The starting design was a 94-residue minibinder that sat with one strand along a strand of its target, a bacterial YbhB/YbcL family Raf kinase inhibitor-like protein, while a helix and a loop covered the neighbouring surface. All structures and effects described here were computed rather than measured, and may not reflect real binding.

Target sequence: MPRNFTPDGRNLSPPITWSDLPEGTREIAVVCSDFGAGNPPPWVHWIIYSIPATANGLPEGLPILSETAMPTELASAIQGLNGWRRPYYRGPAPPVGTPHIYHFTVYALDEPLGLGPGLDREDLLRAMDGHVIGQGDIVPIYERFGN

Starting binder: DLIKYLEETKNEVLDAIKDKLYTLDELKAIILKVLEKLDGKKYSKKEAKEKSEEMLNFLFFGFNHVFSGGKKIGKRVVIKYNVDTDKYKISEVN

Folding the sequences together gives this model.
């Protein structure tokens, strides 16, 4: 992962692209999880939900500050609470010499869920239960090394 | 179409960069050379920047066709970042 998508740089959210959404997709959610971290696992790096099905993906560098607006095409989208209890992306910084596997999971939903702000991963998974008509993931492996 | 192009060229790019340490600028330069060779032409400055960055992001995030049977495209990689030198090593995982 380029360092600008991690705390070793600017900590920008990475661009995510999807295609071939299942017919009937009304809403999309994305979760970035590290199943090798957390007590209990997983450690959550990013949650974003209520993404309109008209979107082809997410641009890089979604807002960190609460007063900064989402891009117009993502006006309905809401960033949920990561493992630090913050409503934004925070990128990988695994301990030096320890490779971690990061799951960026994209969920396709058959209806708008009408969710408000402040959901963590468990809240979102519970709300999506019975509504997921497709999913896929990107599973980069990232390791930091050096002194 | 862009995604299909990136899928078809990913393995050529990996063969050029794997198992050696590079800065991001060095990675982009190598990627650009590979893409120009495969396309049989030199890109403008704007095209070169766009294409090298698109391939770099695809290589590092490795996603495509999230809903087309759930298959991952190309070889899975480990990305190692040297915190002291700001260099990256990409290795294949079988």
């Amino acid at each position: 992962m380029p360092r600008n998508f991690t705390p070793d740089g600017r900590n920008l959210s990475p661009p995510i692209t999807w295609s071939d959404l299942p017919e009937g997709t009304r809403e999309i959610a994305v979760v970035c999880s590290d199943f090798g971290a957390g007590n209990p696992p997983p450690w959550v790096h990013w949650i974003i939900y209520s993404i309109p099905a008209t979107a082809n993906g997410l641009p890089e560098g979604l807002p960190i500050l609460s007063e900064t607006a989402m891009p117009t095409e993502l006006a309905s989208a809401i960033q949920g609470l990561n493992g630090w209890r913050r409503p934004y992306y925070r990128g990988p910084a695994p301990p030096v010499g320890t490779p971690h596997i990061y799951h960026f999971t994209v969920y396709a939903l058959d209806e708008p869920l009408g969710l408000g702000p402040g959901l963590d991963r468990e809240d979102l998974l519970r709300a999506m239960d019975g509504h997921v008509i497709g999913q896929g993931d990107i599973v980069p492996i990232y390791e930091r090394f050096g002194n | 179409d862009l995604i299909k192009y990136l899928e078809e060229t990913k393995n050529e790019v990996l063969d050029a960069i794997k198992d050696k340490l590079y800065t991001l600028d060095e990675l982009k330069a190598i990627i650009l050379k590979v893409l120009e060779k495969l396309d049989g032409k030199k890109y403008s400055k704007k095209e070169a920047k766009e294409k090298s960055e698109e391939m770099l992001n695809f290589l590092f995030f490795g996603f495509n066709h999230v809903f087309s049977g759930g298959k991952k495209i190309g070889k899975r990689v480990v990305i190692k970042y040297n915190v002291d030198t700001d260099k990256y090593k990409i290795s294949e995982v079988n």

The binder's second strand and the turn after it, from I79 to V83, made backbone hydrogen bonds with target I141, E143 and F145. Binder F60 and F61, on the third helix, lay against the target's N-terminal region, and the following loop set V66 and F67 on a hydrophobic patch around target V106. Binder Y81, D86 and Y88 gathered around target R3. Each round began from the working design, the best so far, and only changes predicted to improve it were carried forward.

In the first round, V66S+V83W was predicted to weaken binding. Binder V66 had rested on target W18, V106 and G136, and binder V83 on target R144. The variant could not be placed reliably. Serine may have given up hydrophobic contact, or tryptophan may have crowded the end of the strand, but the two effects could not be separated.

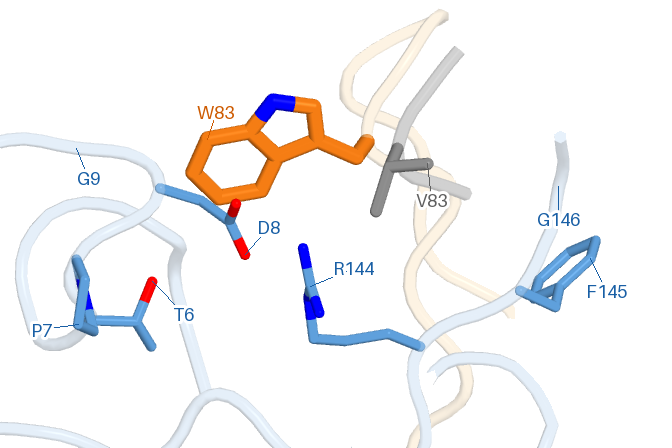
V83W laid onto the earlier pose near target D8, R144 and F145, with the old side chain gray, the new one orange and target residues blue. Each close-up shows one of several predicted models, with close polar atoms joined by dashes; the description keeps to bonds found in a majority of the models.

With Y81D, the binder was expected to hold the target less strongly. The tyrosine had reached from the second strand to target R3, D8 and Y142. No dependable pose emerged, but aspartate would remove the ring and bring a negative charge near target D8, both plausible costs.

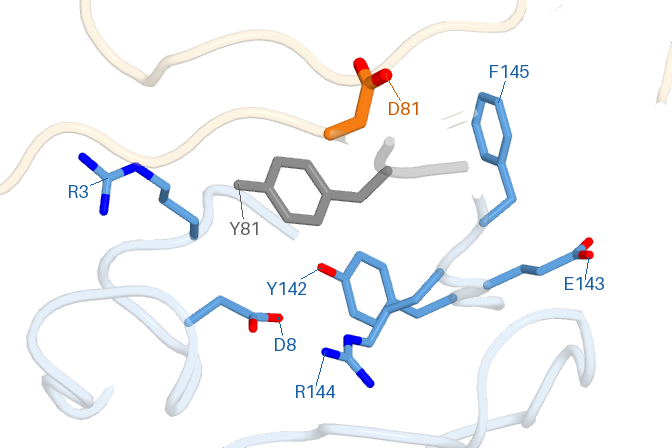
Y81D laid onto the earlier pose, with target R3, D8 and Y142.

Compared with the working design, the binder carrying D84E showed essentially no change in predicted affinity. This turn residue still touched target G146 but lost its hydrogen bond to the backbone of N147, and binder V66 came off target W18. Neither lost contact seemed to count for much, and D84 stayed.

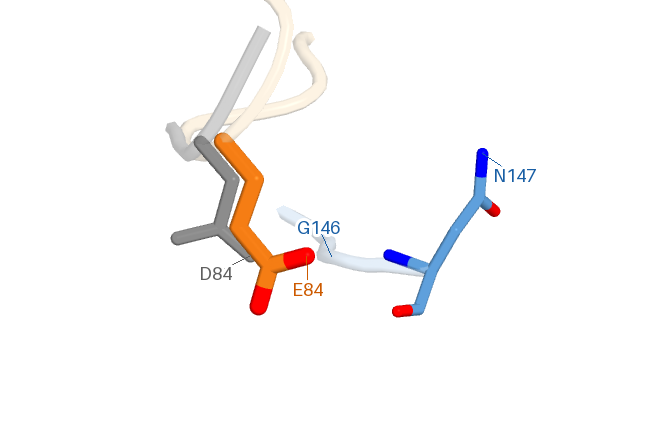
D84E beside target G146 and N147.

In the next round, D86L was computed to weaken binding. Binder D86, on the third strand, had formed a salt bridge with target R3. Leucine is of similar shape but has no charge to offer an arginine, which probably explained the loss, although the variant's position was uncertain.

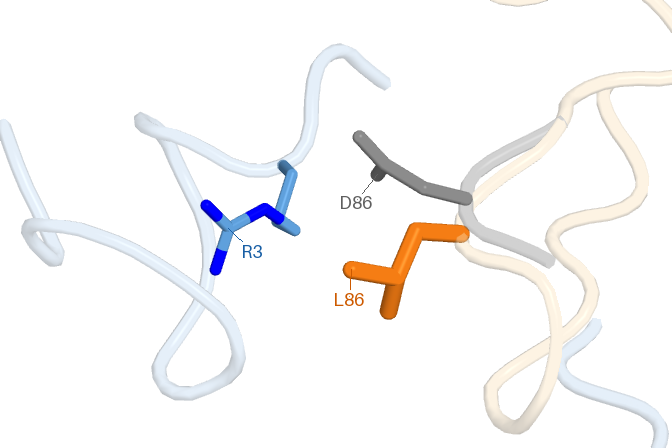
D86L with target R3.

Given F61Y, the binder was expected to bind about as strongly as before. Binder F61 had nestled against target M1, F5 and P14. Tyrosine keeps the ring and might have done likewise, but the complex was too uncertain to confirm that, and the change was not kept.

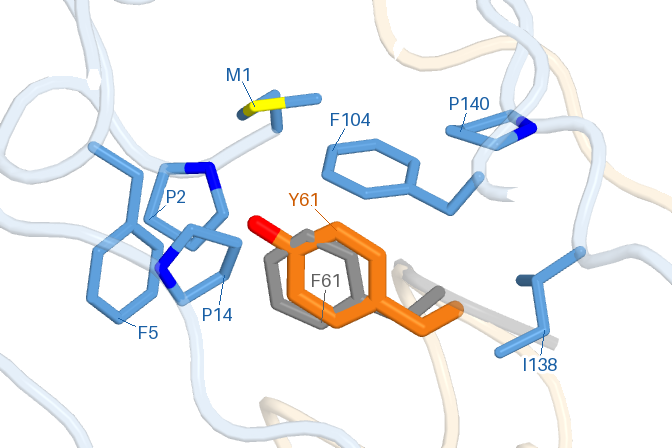
F61Y among target M1, P2, F5 and P14.

Against the working design, the F61H variant showed a loss of predicted affinity. It too lacked a trustworthy pose. Histidine is smaller and more polar than phenylalanine or tyrosine, so it was presumably a poorer partner for the nonpolar side chains of target M1, F5 and P14.

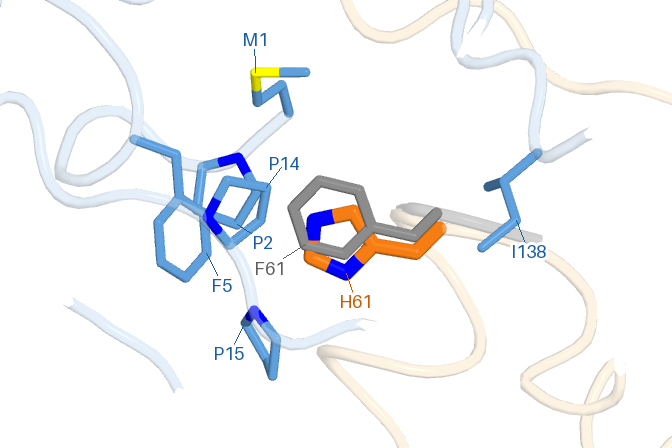
F61H with target M1, F5, P14 and P15.

The pair G62A+F67Y was predicted to leave binding about the same. In this binder loop, position 62 lost a glancing contact with target I138. More surprisingly, binder F67 had spread over target L21, P22, V106, A108 and their neighbours, whereas Y67 only brushed target D20. The phenylalanine's packing may have brought little net benefit, though the paired change left that open. Neither change was carried forward.

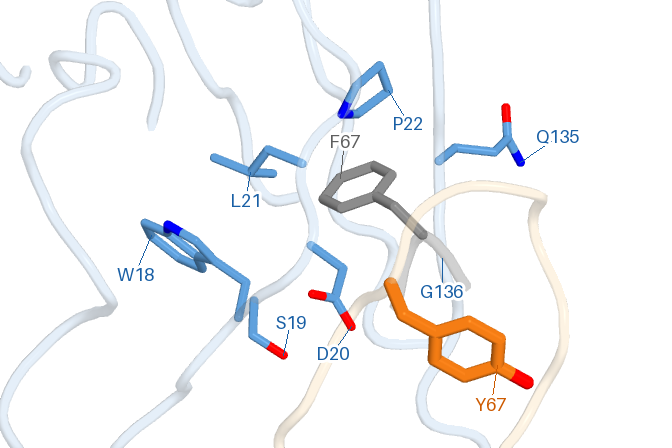
F67Y near target D20, L21, P22 and Q135.

With D86I, the binder was expected to bind less strongly. There was no reliable structure to inspect, but isoleucine, like leucine, cannot replace the salt bridge to target R3. Both hydrophobic replacements thus pointed to a need for the carboxylate.

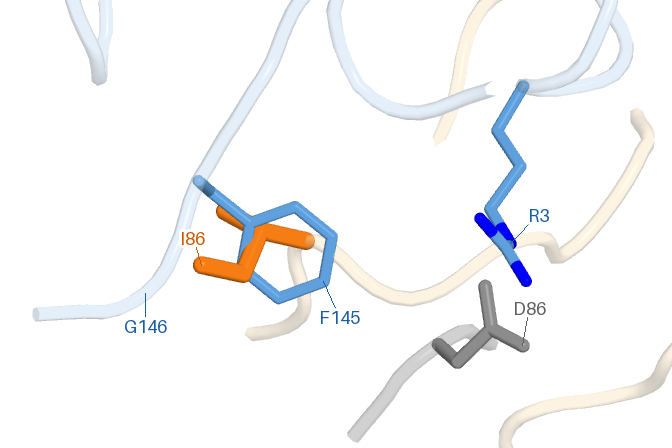
D86I laid onto the earlier pose, with target R3, F145 and G146.

Relative to the working design, the binder carrying L24F+F61I showed little difference in modelled affinity. F24, on the binder's second helix, met target P2 just as leucine had. Binder I61 kept target M1 and P14 but no longer reached F5. In this pairing at least, hydrophobic bulk seemed enough at position 61, even without a ring. The working design stayed as it was.

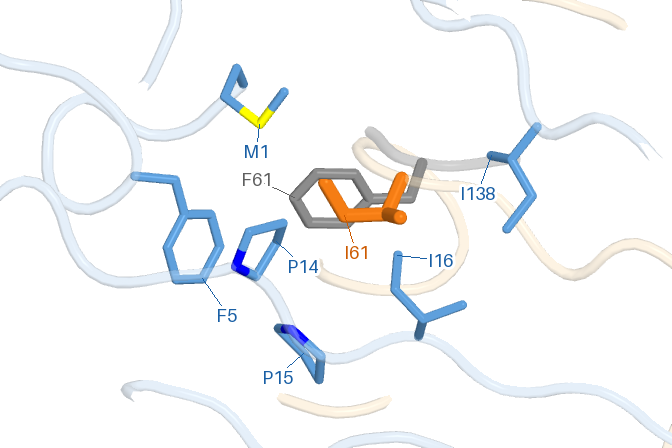
F61I with target M1, F5 and P14.

In the following round, R76L+Y81N was predicted to weaken binding. Binder R76, in the loop before the second strand, had lain across target V139 and I141, and the variant gave no convincing arrangement to compare. Asparagine at 81 removed the ring much as aspartate had, which made it a reasonable suspect, but the leucine may have contributed.

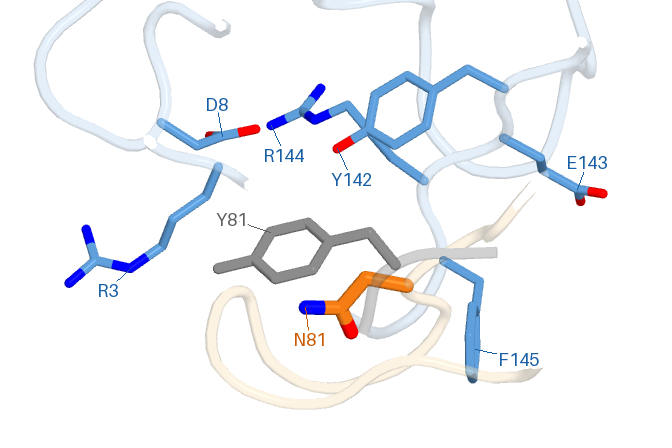
Y81N laid onto the earlier pose, with target R3, D8 and Y142.

Changed by R76K, the binder was expected to hold the target about as well. Lysine kept the contact with target I141 and let go of V139. One long, positively charged side chain apparently served as well as another on this nonpolar surface, and the starting sequence remained the working design.

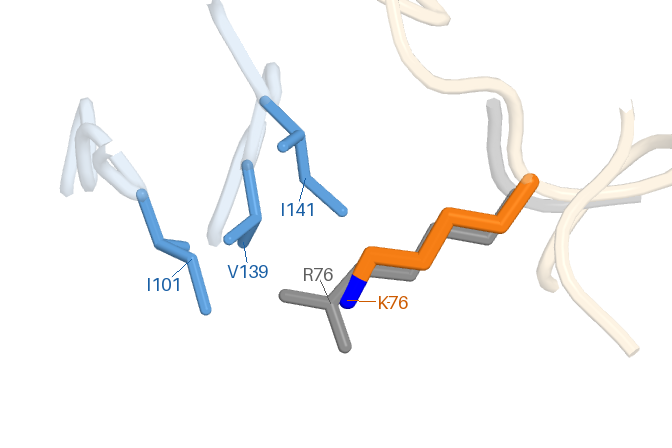
R76K with target I101, V139 and I141.

Compared with that design, the binder carrying N82G showed a loss of predicted affinity. Binder N82, at the end of the second strand, had rested on target F145, and the variant's placement was unresolved. Glycine removes that side chain and makes the backbone more flexible, which may have loosened the strand pairing on either side of it.

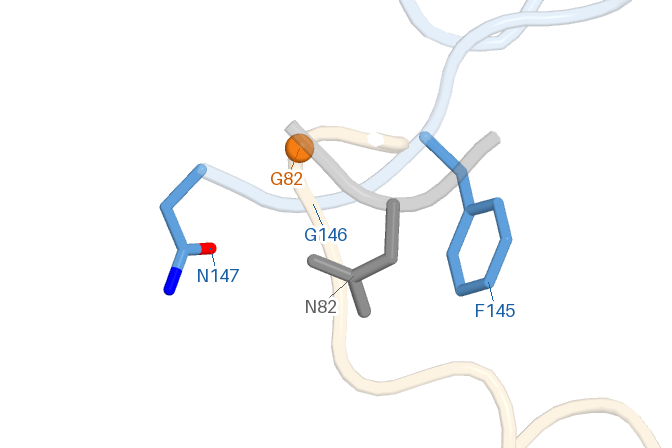
N82G laid onto the earlier pose, with target F145, G146 and N147.

In the next round, R76Q was predicted to strengthen binding. Glutamine still leaned on target I141, and exchanged packing on V139 for a hydrogen bond to its backbone. Neither arginine nor lysine had made that bond, so the neutral amide was the likely source of the gain. Although binder V66 lost touch with target W18, R76Q entered the working design.

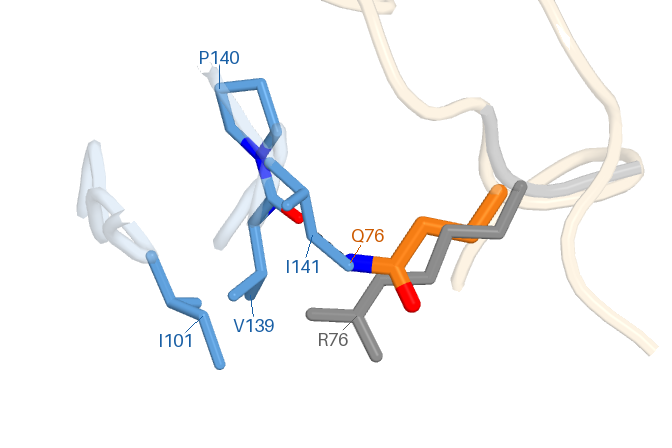
R76Q with target V139, P140 and I141.

With F63N+Y81H added, the binder was expected to bind more strongly. Binder H81 kept the backbone pairing and the contacts with target R3 and Y142, gave up D8, and formed a hydrogen bond to Y142. In the binder loop, position 63 merely traded a faint contact with target T17 for one with I138. Elsewhere, binder L21 reached target F145 and binder D86 settled against target R3. A compact ring able to both pack and hydrogen bond may have suited position 81, but neither change was tested alone. Both were carried forward.

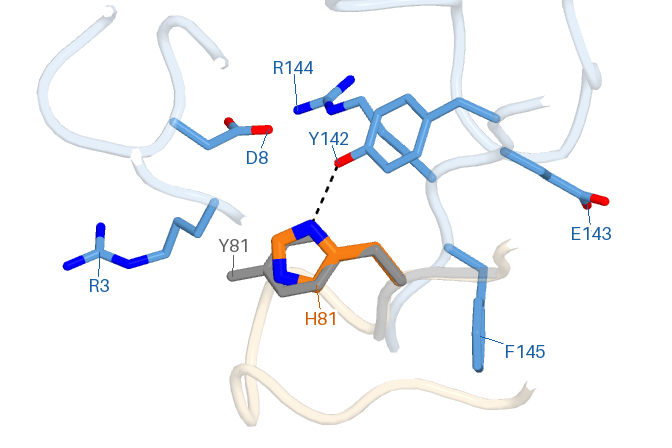
Y81H with target R3, D8 and Y142.

Against this updated design, the I79L+H81M variant showed a loss of modelled affinity. Both positions had paired with the target strand, I79 with I141 and E143, and H81 with E143 and F145. The binder now sat differently, with L79 and M81 against a hydrophobic surface that included target I16, F104 and I138. That packing apparently did not make up for the lost hydrogen bonds, though either change could have caused the shift.

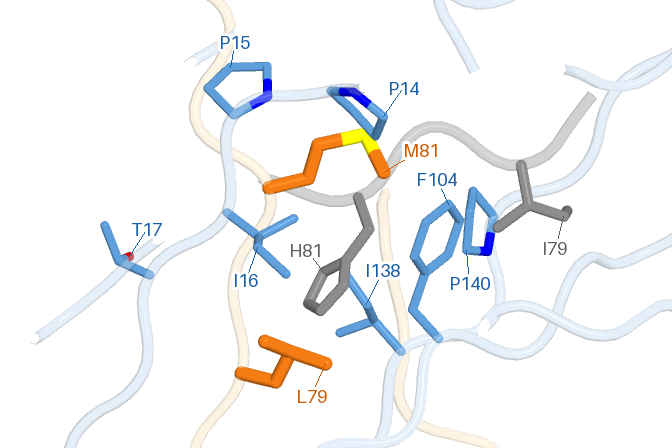
H81M and I79L, with the old binder laid onto the new pose near target P14, I16, F104 and I138.

The pair L21Q+I79Q was computed to weaken binding greatly. Binder L21 had lain against target F145, and binder I79 against target Y142. No credible pose was found, but replacing both nonpolar side chains with amides plausibly deprived two aromatic rings of their partners. Glutamine also favors a strand less than isoleucine does. How the cost divided between the two changes was unclear.

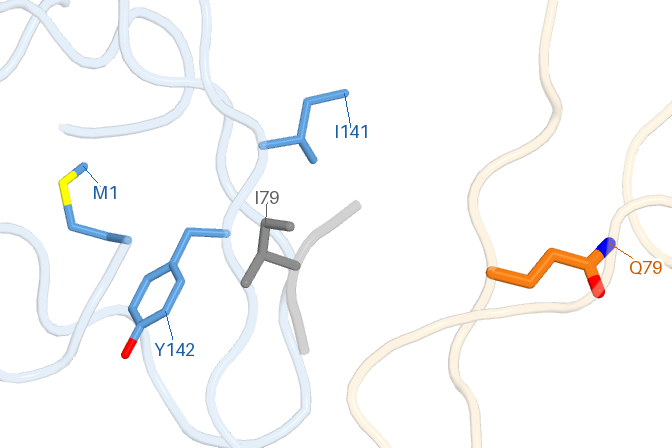
I79Q laid onto the earlier pose, with target M1, I141 and Y142.

Given V78I+K80I, the binder was expected to hold the target far less strongly. On the second strand, I78 met target I141 as valine had, but I80 only grazed target E143 and F145, where lysine had packed. Binder L21 also came away from F145. Lysine's long, flexible chain and positive tip may suit an aromatic ring beside a glutamate, yet these modest contact losses did not fully explain so large a drop. Both changes were set aside.

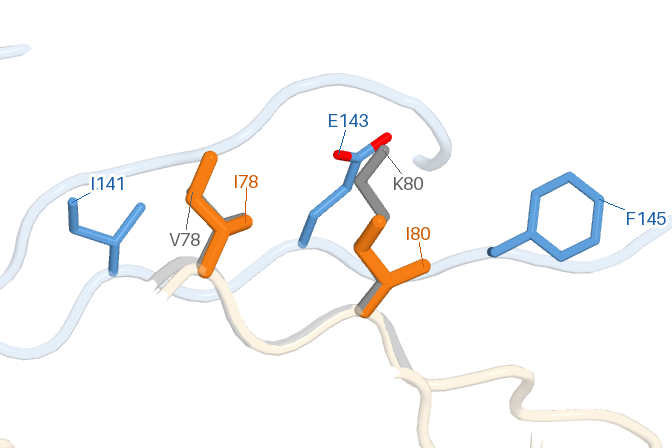
K80I and V78I with target I141, E143 and F145.

Compared with the working design, the binder carrying F67G showed a large gain in predicted affinity. The phenylalanine had covered target L21, P22, V106, A108, G134 and Q135, whereas glycine made a backbone hydrogen bond with target D20. Nearby, binder G62 and N63 gained hydrogen bonds to target T17, and binder N57 came against target P15. Removing the ring and freeing the backbone probably let the loop settle along the target, something the bulky tyrosine tried earlier would not have allowed. The change was kept.

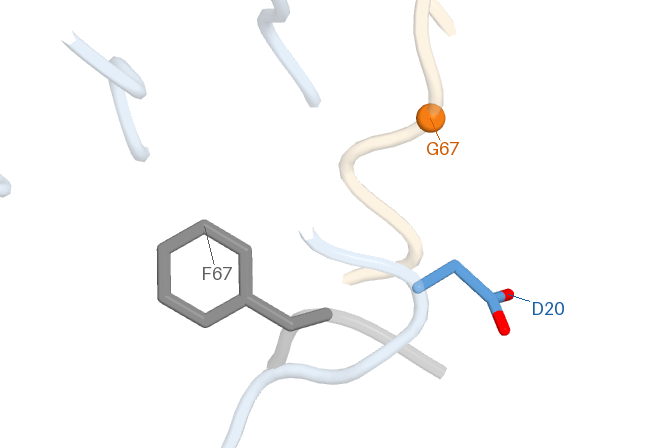
F67G beside target D20, with the old binder laid onto the new pose.

The best design overall carried F63N+F67G+R76Q+Y81H and was predicted to bind far more strongly than the start.

Final binder: DLIKYLEETKNEVLDAIKDKLYTLDELKAIILKVLEKLDGKKYSKKEAKEKSEEMLNFLFFGNNHVGSGGKKIGKQVVIKHNVDTDKYKISEVN

Its interface was modelled with confidence. The strand pairing remained and now included binder V77, while the loop was much more engaged. Binder N64 hydrogen bonded to the target backbone at T17, S19, F104, G136 and D137, and binder V66 lay on target L21 and V106. Further along, binder K71 formed a salt bridge with target D137, and binder K72 paired with the backbone of target Q135 and D137.

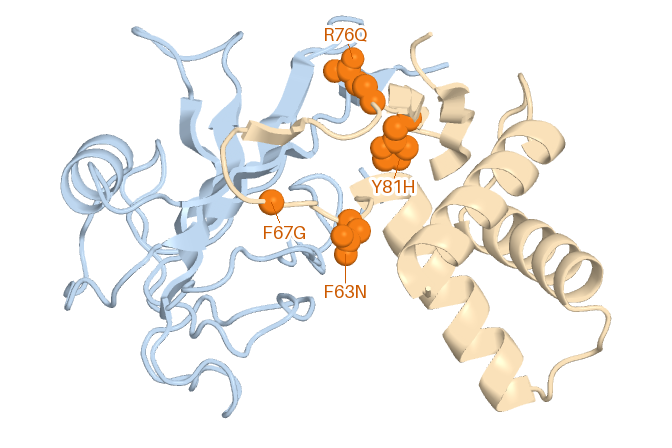
The whole final complex, with the target pale blue, the binder pale orange and side chains that differ from the start as orange spheres.

For this target, the predictions favored a binder strand paired along target I141 to F145. On the binder, that meant keeping a branched hydrophobic residue at 79 and a long side chain such as lysine at 80, although both were changed only in pairs. They also favored a neutral amide at 76, a hydrogen-bonding ring at 81, a carboxylate at 86 facing target R3, and a largely hydrophobic side chain at 61 against the target's N-terminal region. The binder loop did best with asparagine at 63 and glycine at 67, bonding along target T17 to D20. The choices to avoid were histidine at 61, bulk at 67, aspartate and probably asparagine at 81, glycine at 82 and hydrophobic residues at 86.